# Nanobody variants against a Nocardiaceae carrier domain-containing protein

Target, a carrier domain-containing protein from Nocardiaceae (possibly a single domain of it): MVRSSLERAGRLPVDPWALADDDNLFDAGLSSHASVAVLVDLEESAQVEFPDHLLRRSTFSTIATIRDALDHVAALVPASDELAKGVAR

Starting binder, a 117-residue nanobody (VHH): EVQLVESGGGLVQPGGSLTLSCAASGFSITGAMMAWYRQAPGKKRELVAYIESEGNIKYMKSVKGRFTISRDNAKNSVYLQMNSLRAEDTAVYYCAAIREETFPRYWGQGTLVTVSS

Co-folded model of the target and the binder:
């Protein structure tokens, strides 16, 4: 999910599938504009809304930090609703 | 201090048109992604369209070709032109701003659009 979102909206000069989970995305070419586009793309894909405390630059530093933020948000949603929406993939 | 104020909602017949406006205060939209979201009764709030500070635009598939987002940085405002409206477009429409360097995301209070005969 995270790598697919980076591919759609990240506008990176490198293949997101070639990046390691801990590679710094801003060093790899993720702009401030693109990080917000990736946020919105992830929210649509996962059917979640990130809480304000996760909306910060550090969340988008690596694939791992983005995935951790998504996992945290998924844990806050009622299991029956999230399972109906998120797990159906 | 930061405010987003939506206007232009109302009752319209299927096939009709409306223009939504969002006036920002307390910050400049020049460095922000501006977006429209909507929430239909019983559904989660969903993205409709966004326009980045540099002009890149995205629409959800169901509105592409019917809706147009635009921004006017000089007026600190963003707009949503909605054409060929359908009953399924009925929702509360929210303006949102996400500052591209710092976050956070700000929300307006919403404006109701009802598409009904």
């Amino acid at each position: 999910m995270v790598r697919s979102s980076l591919e759609r909206a990240g506008r990176l000069p490198v293949d997101p599938w070639a990046l390691a989970d801990d590679d710094n995305l801003f060093d790899a070419g993720l702009s401030s504009h693109a990080s917000v586009a990736v946020l919105v793309d992830l929210e649509e894909s996962a059917q979640v809304e990130f809480p304000d405390h996760l909306l910060r630059r550090s969340t988008f530093s690596t694939i791992a930090t983005i995935r951790d933020a998504l996992d945290h948000v998924a844990a806050l949603v009622p299991a029956s609703d999230e399972l109906a929406k998120g797990v159906a993939r | 201090e930061v405010q987003l104020v939506e206007s232009g909602g109302g009752l319209v017949q299927p096939g009709g048109s409306l223009t939504l406006s969002c006036a920002a205060s307390g910050f400049s939209i020049t460095g922000a992604m501006m977006a429209w979201y909507r929430q239909a009764p019983g559904k989660k709030r969903e993205l409709v369209a966004y326009i980045e500070s540099e002009g890149n635009i995205k629409y959800m598939k169901s509105v592409k070709g019917r809706f147009t987002i635009s921004r006017d940085n000089a007026k600190n405002s963003v707009y949503l032109q909605m054409n060929s409206l359908r009953a399924e477009d009925t929702a509360v429409y929210y303006c949102a701003a996400i500052r591209e360097e710092t976050f956070p995301r700000y929300w307006g209070q919403g404006t109701l659009v009802t598409v009904s005969s």

The site is largely helical. The target offers nonpolar side chains at Val36, Ala37, Leu39, Val40, Leu55 and Phe60, along with polar Ser32, His33 and Ser35. Its charged residues include acidic Asp41, Glu43 and Glu49 and basic Arg11, Arg56 and Arg57. The nanobody meets this surface with all three CDR loops and part of its framework.

Every structure and binding outcome here is predicted, and none is measured. Residues are numbered sequentially along each chain, not by an antibody scheme. Each variant is built on and compared with the working design, meaning the best sequence so far.

## Variant 1: Y50L

When it comes to Y50L, predicted binding gets worse. Tyr50 in CDR2 rests against target Val40, and leucine keeps that contact, while binder Glu54 stops packing against target His33. The smaller, branched side chain may fill this space less well than a flat ring. Tyr50 stays.

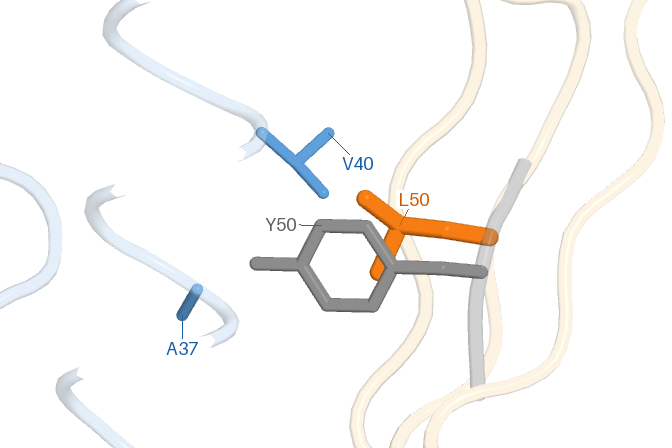
Y50L beside target Ala37 and Val40, with the old side chain in gray, the new one in orange and target residues in blue. Throughout, dashed lines are the polar contacts of just the one model drawn; only those that persist from model to model count as bonds in the text.

## Variant 2: E54V

The affinity prediction for E54V is an improvement over the working design. Glu54 in CDR2 lies against target His33 and hydrogen-bonds to it. Valine gives up the hydrogen bond but keeps the packing. A plausible reading is that the bond does not repay the cost of drawing a carboxylate partly out of water. E54V is carried forward.

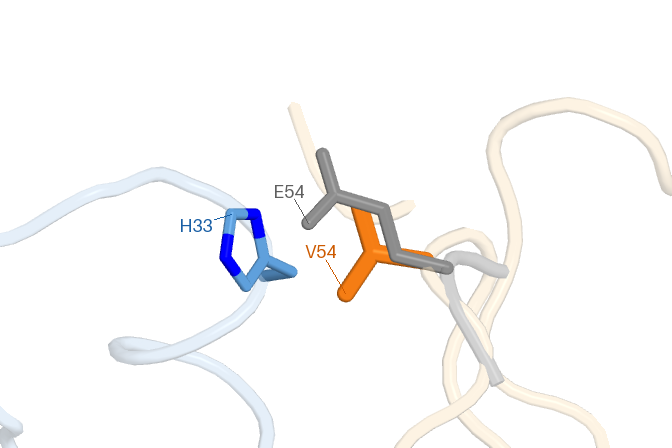
E54V next to target His33.

## Variant 3: I98Y and F103Q

For the binder carrying I98Y and F103Q, predicted association is strongly disfavored. In the working design, CDR3 residues Ile98 and Phe103 both contact target Val36, and the phenyl ring also meets target Leu55, Arg56, Arg57 and Phe60. The variant cannot be placed reliably, so its contacts are unknown. Crowding at 98 or a polar amide at 103 could be responsible, and neither mutation is kept.

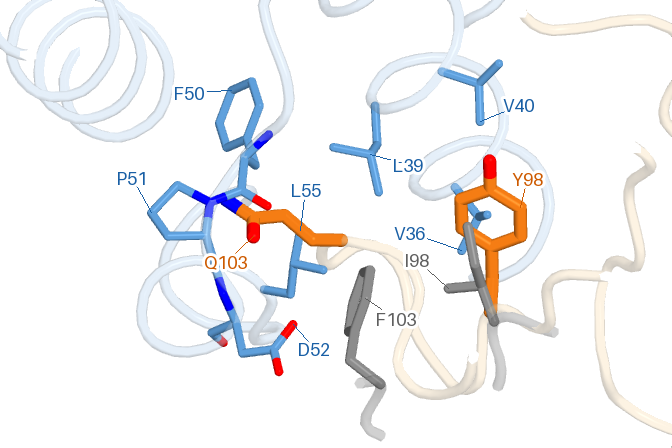
I98Y and F103Q laid onto the earlier design's pose, with target Val36, Leu39, Val40 and Leu55 among the residues drawn.

## Variant 4: E100D and F103M

Checked in silico, E100D with F103M looks like a downgrade. Binder Glu100 lies along target Ser32, His33 and Val36, whereas the shorter aspartate only grazes Ser32 and Val36. Methionine at 103 reduces the ring's broad contact to a brush with target Leu55, and binder Arg105 loses its packing against that leucine.

Binder Glu101 gains a salt bridge to target Arg57 and contacts with target Ser35 and Phe60, but these apparently do not make up for the looser fit elsewhere in CDR3. The pair is dropped.

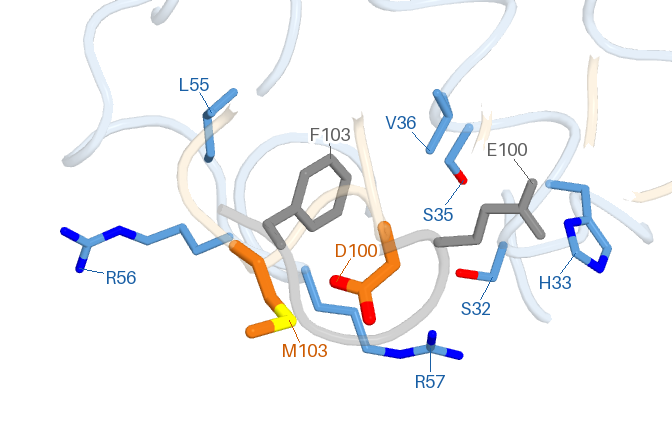
E100D and F103M near target Ser32, His33, Val36, Leu55 and Arg57.

## Variant 5: N56S

For the N56S variant, predicted affinity stays about level. Asn56 in CDR2 only skims target Arg11, and serine does the same. Exchanging small, neutral polar groups at the rim seems to matter little, and the working design keeps Asn56.

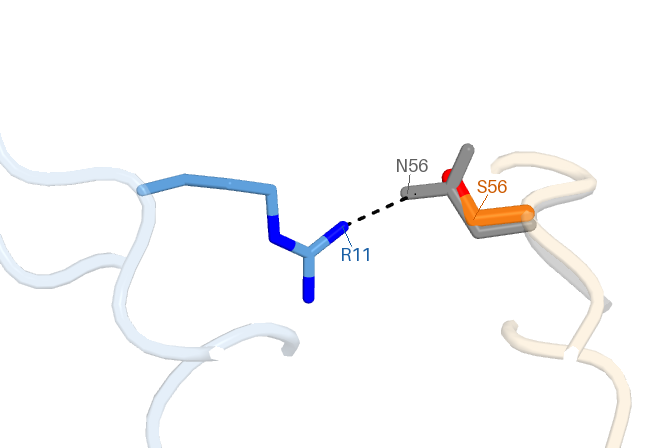
N56S beside target Arg11.

## Variant 6: V54D

The sequence containing V54D is predicted to bind more loosely. Aspartate trades valine's contact with target His33 for a salt bridge to target Arg11. Both acidic residues tried at binder position 54 rank below valine despite making polar bonds, which suggests that nonpolar contact with the histidine is worth more here. Val54 stays.

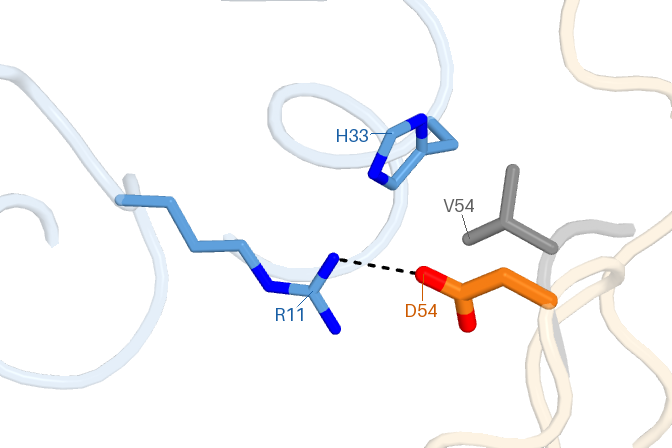
V54D with target Arg11 and His33.

## Variant 7: R105K

With R105K, modelled binding gets worse. Arg105 in CDR3 forms a salt bridge with target Glu43 and leans on target Leu55. Lysine keeps the bridge but loses the leucine contact. Charge alone therefore seems insufficient, with arginine's broad guanidinium group probably supplying useful packing surface. Arg105 is retained.

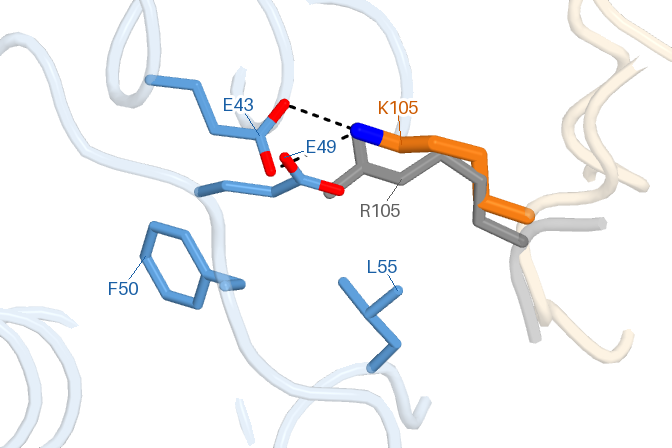
R105K among target Glu43, Glu49, Phe50 and Leu55.

## Variant 8: E101N and P104L

The affinity prediction for E101N with P104L is a gain over the working design. In CDR3, Glu101 has only glancing contact with target Ser32 and Arg57, and asparagine retains just the touch on Ser32. Binder Pro104 brushes target Leu55, while leucine there makes no consistent target contact.

These contacts do not explain the gain. Replacing proline could let the loop settle differently, but neither mutation is tested alone. Both are carried forward.

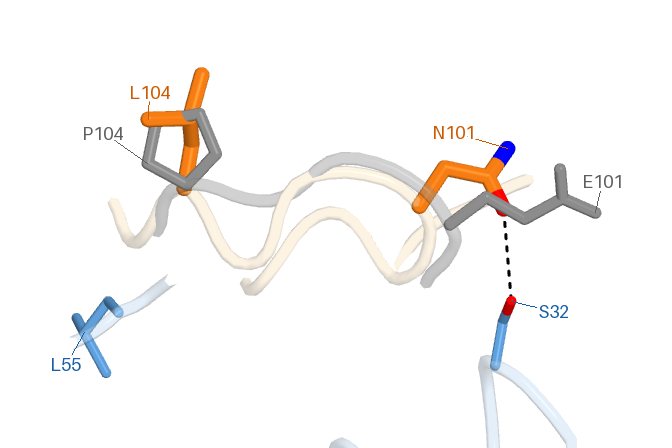
E101N and P104L near target Ser32 and Leu55.

## Variant 9: M33G and Y50R

For the binder carrying M33G and Y50R, computed association is heavily disfavored. Met33 in CDR1 covers target Val36, Ala37 and Val40, whereas glycine hardly reaches Val36. Arginine at 50 keeps tyrosine's contacts with target Ala37 and Val40 but brings a charge to that nonpolar patch.

Binder Glu52 also shifts its packing from target His33 to Ala37, and binder Lys58 ends up near the like-charged target Arg8. Lost hydrophobic cover and poorly placed charge may both contribute. Neither mutation is kept.

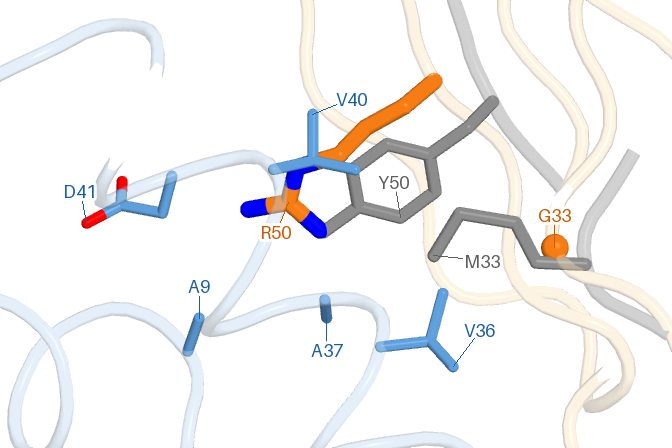
M33G and Y50R with target Ala9, Val36, Ala37, Val40 and Asp41.

## Variant 10: R99I

Checked computationally, R99I looks like a wash. Arginine and isoleucine at this CDR3 position both make only marginal contact with target Val36, which may be why so large a change in chemistry has so little effect. The working design is unchanged.

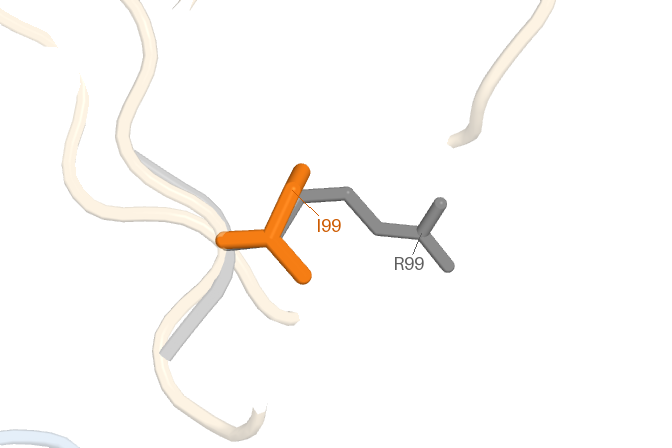
R99I, with no target residue close enough to be drawn.

## Variant 11: M33W and E52D

For the M33W and E52D variant, predicted affinity falls sharply. Tryptophan keeps methionine's contacts with target Val36 and Val40 but loses Ala37. Glu52 in CDR2 forms a salt bridge with target Arg11 and sits against His33, while aspartate loses the bridge and scarcely meets the histidine.

Other contacts go too: binder Leu47 with target Val40, binder Phe103 with target Leu39, and the salt bridge from binder Lys58 to target Asp41. The bulky indole may be wedging the surfaces apart. The pair is dropped.

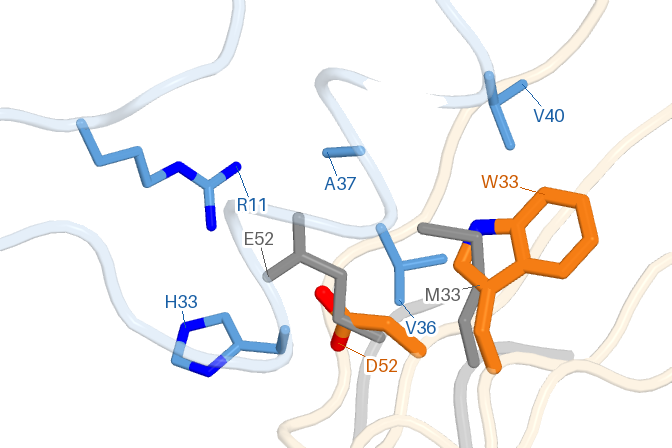
M33W and E52D facing target Arg11, His33, Val36, Ala37 and Val40.

## Variant 12: F103W

The sequence containing F103W is expected to bind far more loosely. In the working design, Phe103 nestles among target Ser35, Val36, Leu39, Leu55, Arg56, Arg57 and Phe60. Tryptophan reaches the same residues, and elsewhere binder Glu52 loses its packing against target His33. The contacts alone hardly explain so large a drop, though the pocket may fit a phenyl ring too closely to accept an indole. Phe103 stays.

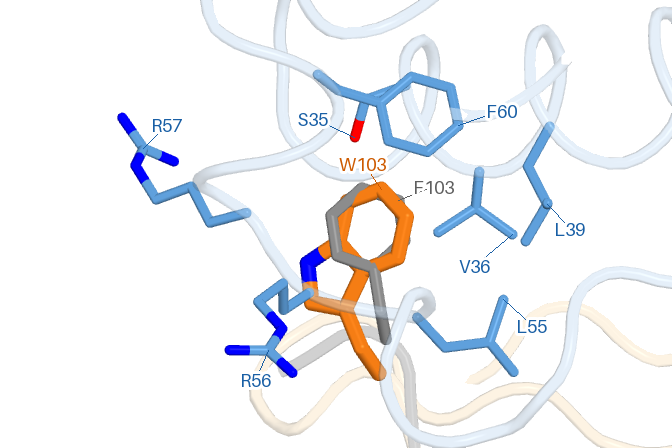
F103W among target Ser35, Val36, Leu39, Leu55, Arg56, Arg57 and Phe60.

## Variant 13: M33Y and T102Y

When it comes to M33Y with T102Y, predicted binding gets much worse. Like tryptophan, tyrosine at 33 contacts target Val36 and Val40 but not Ala37. In CDR3, Thr102 skims target Leu55 and Arg56, and its replacement skims only Leu55.

Binder Tyr50, Glu52 and Glu100 lose their packing against target Val40, His33 and Ser32, respectively. This again suggests that a rigid ring at 33 disturbs its neighbors, although T102Y may share the blame. Neither is kept.

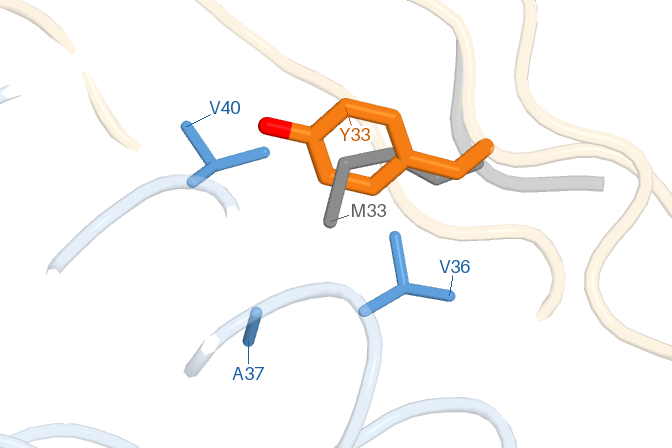
M33Y against target Val36, Ala37 and Val40.

## Variant 14: M33L and E52D

The affinity prediction for M33L with E52D is a decline from the working design. Leucine contacts target Val36 and Ala37 but lacks methionine's reach to Val40. Aspartate at 52 stays against target His33 without the salt bridge to Arg11, and binder Asn56 now touches and hydrogen-bonds to that arginine.

The drop is smaller than when E52D accompanies M33W, so leucine seems better tolerated than tryptophan. The working design keeps Met33 and Glu52.

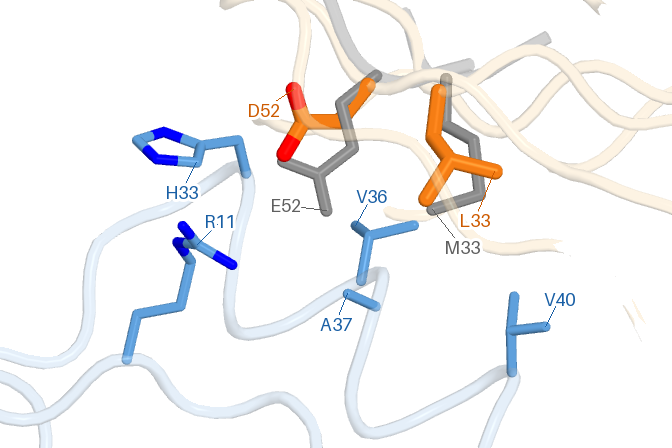
M33L and E52D with target Arg11, His33, Val36, Ala37 and Val40.

## Variant 15: E52V, E100D and R105P

For the binder carrying E52V, E100D and R105P, modelled association is strongly disfavored. No dependable binding geometry emerges, so only the old contacts can be read. The mutations remove the charges that pair with target Arg11 and Glu43 and shorten the side chain lying along target Ser32, His33 and Val36. Proline may also distort CDR3. These effects cannot be separated, and all three mutations are dropped.

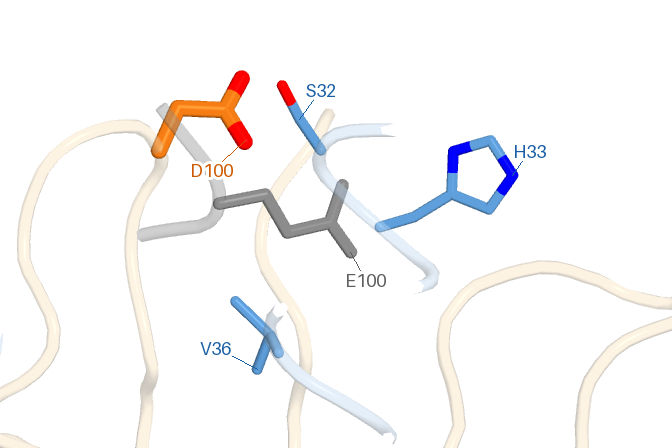
E100D laid onto the earlier design's pose, beside target Ser32, His33 and Val36.

## Variant 16: K58R, N101E and R105N

In silico, the combination of K58R, N101E and R105N looks like a major downgrade. In the working design, Lys58 in CDR2 pairs with target Asp41, Asn101 grazes target Ser32, and Arg105 engages target Glu43 and Leu55. The variant's placement is too uncertain to assign new contacts. Asparagine at 105 lacks both charge and reach, making it a reasonable suspect given R105K, but the other mutations may contribute. None is kept.

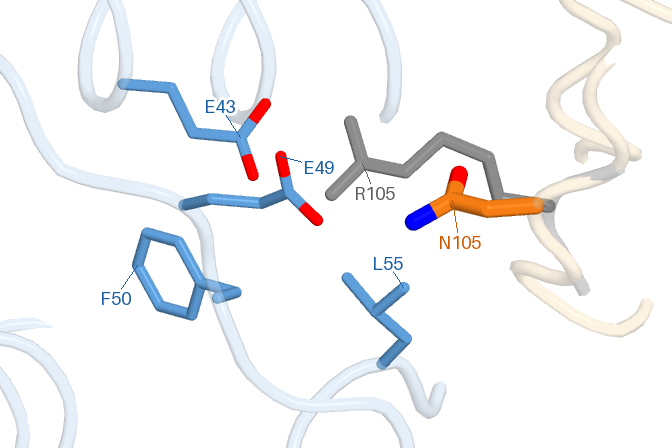
R105N laid onto the earlier design's pose, with target Glu43, Glu49, Phe50 and Leu55.

## Variant 17: E52Q and V54Y

For the E52Q and V54Y variant, computed affinity falls. Glutamine replaces the salt bridge to target Arg11 and the packing against target His33 with a hydrogen bond to that histidine's backbone. Tyrosine at 54 contacts the histidine, as valine does. Binder Glu100 and Phe103 lose their packing against target Ser32 and Leu39, respectively. The missing charge, the added bulk or both could be the cause, and the pair is dropped.

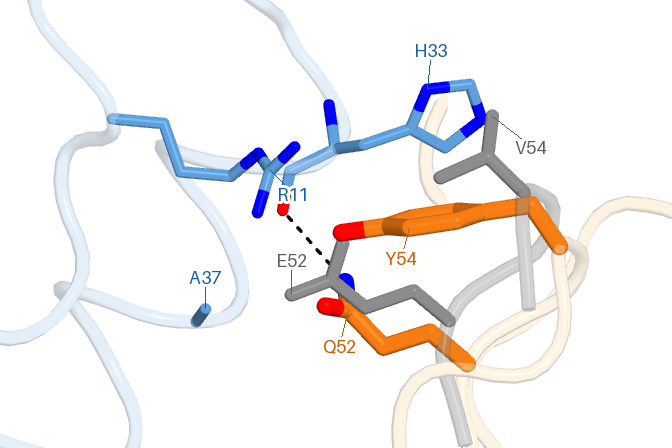
E52Q and V54Y near target Arg11, His33 and Ala37.

## Variant 18: S53Q, E100W and F103V

The sequence containing S53Q, E100W and F103V is predicted to bind much more loosely. Before mutation, Ser53 in CDR2 just brushes target His33, Glu100 lies along target Ser32, His33 and Val36, and Phe103 fills its pocket. The variant yields no trustworthy arrangement on the target. Valine probably underfills the pocket and tryptophan may crowd the helix, but no mutation is isolated. The working design is unchanged.

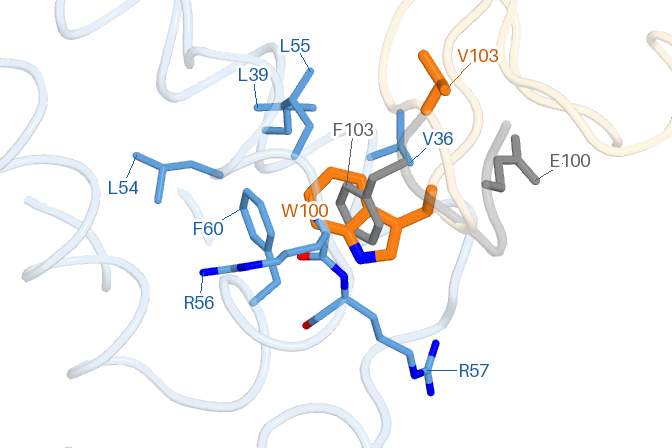
E100W and F103V laid onto the earlier design's pose, with target Val36, Leu39, Leu55 and Phe60 among the residues drawn.

## Variant 19: N56E, R99I and L104A

With N56E, R99I and L104A together, predicted binding gets better. Before and after, binder position 56 only skims target Arg11, position 99 only skims target Val36, and position 104 has no lasting target contact. The contacts therefore do not explain the gain.

Glutamate might attract target Arg11 from a distance, and alanine might suit the CDR3 loop. R99I makes little difference alone, and the other two are not tested separately, so credit goes to the set. All three are carried forward.

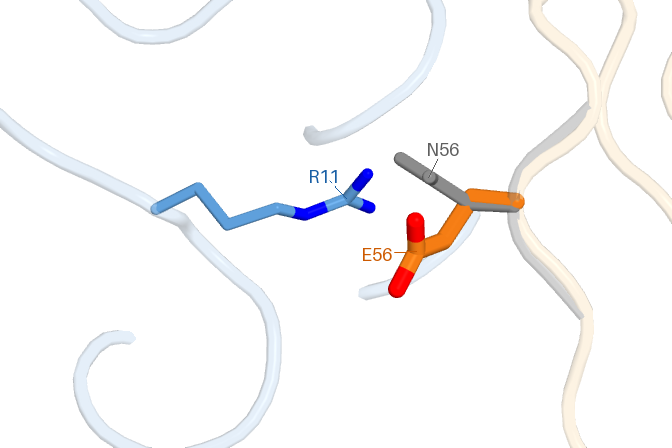
N56E beside target Arg11.

## The resulting design

Variant 19 is the best overall. It carries E54V, N56E, R99I, E101N and P104A relative to the start, ranks far above it in predicted binding, and has a confidently modelled interface.

Final sequence: EVQLVESGGGLVQPGGSLTLSCAASGFSITGAMMAWYRQAPGKKRELVAYIESVGEIKYMKSVKGRFTISRDNAKNSVYLQMNSLRAEDTAVYYCAAIIENTFARYWGQGTLVTVSS

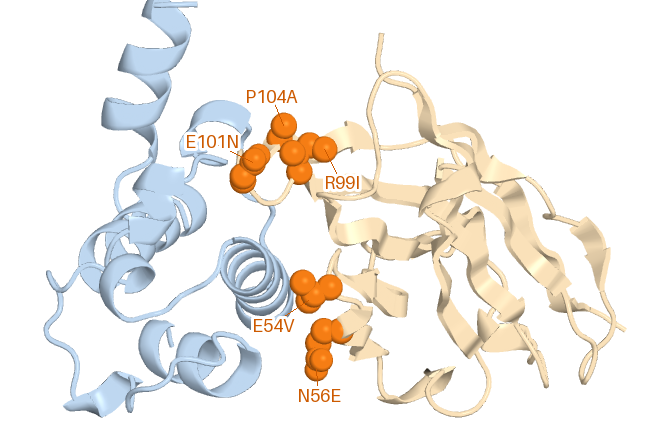
The whole final complex, with the target in pale blue, the binder in pale orange and the side chains that differ from the start as orange spheres.

## What this target wants from a binder

The predictions favor a closely fitted nonpolar center. Binder Phe103 suits the pocket lined by target Val36, Leu39, Leu55 and Phe60, and flexible Met33 spans target Val36, Ala37 and Val40. Binder Tyr50, preferred over leucine, adds cover on the same helix, as do Leu47 and Ile98. At binder position 54, valine against target His33 is favored over either acidic residue.

Around this center, the favored designs keep long charged side chains. Binder Arg105 pairs with target Glu43, rests against Leu55 and, in the final model, hydrogen-bonds to the backbone of target Phe50. Binder Glu52 pairs with target Arg11, and Glu100 lies along target Ser32, His33 and Val36, though both glutamates are changed only alongside other mutations. Salt bridges from binder Lys58 and Arg45 to target Asp41 and Glu49 are present, but their individual value is untested.

The predictions argue against a larger ring at binder position 103 or lysine at 105. With less certainty, because the evidence comes from combinations, they also disfavor nonaromatic residues at 103, glycine or aromatics at 33, and shorter side chains at 52 and 100. The room for variation lies at binder positions 56, 99, 101 and 104, which touch the target lightly or not at all.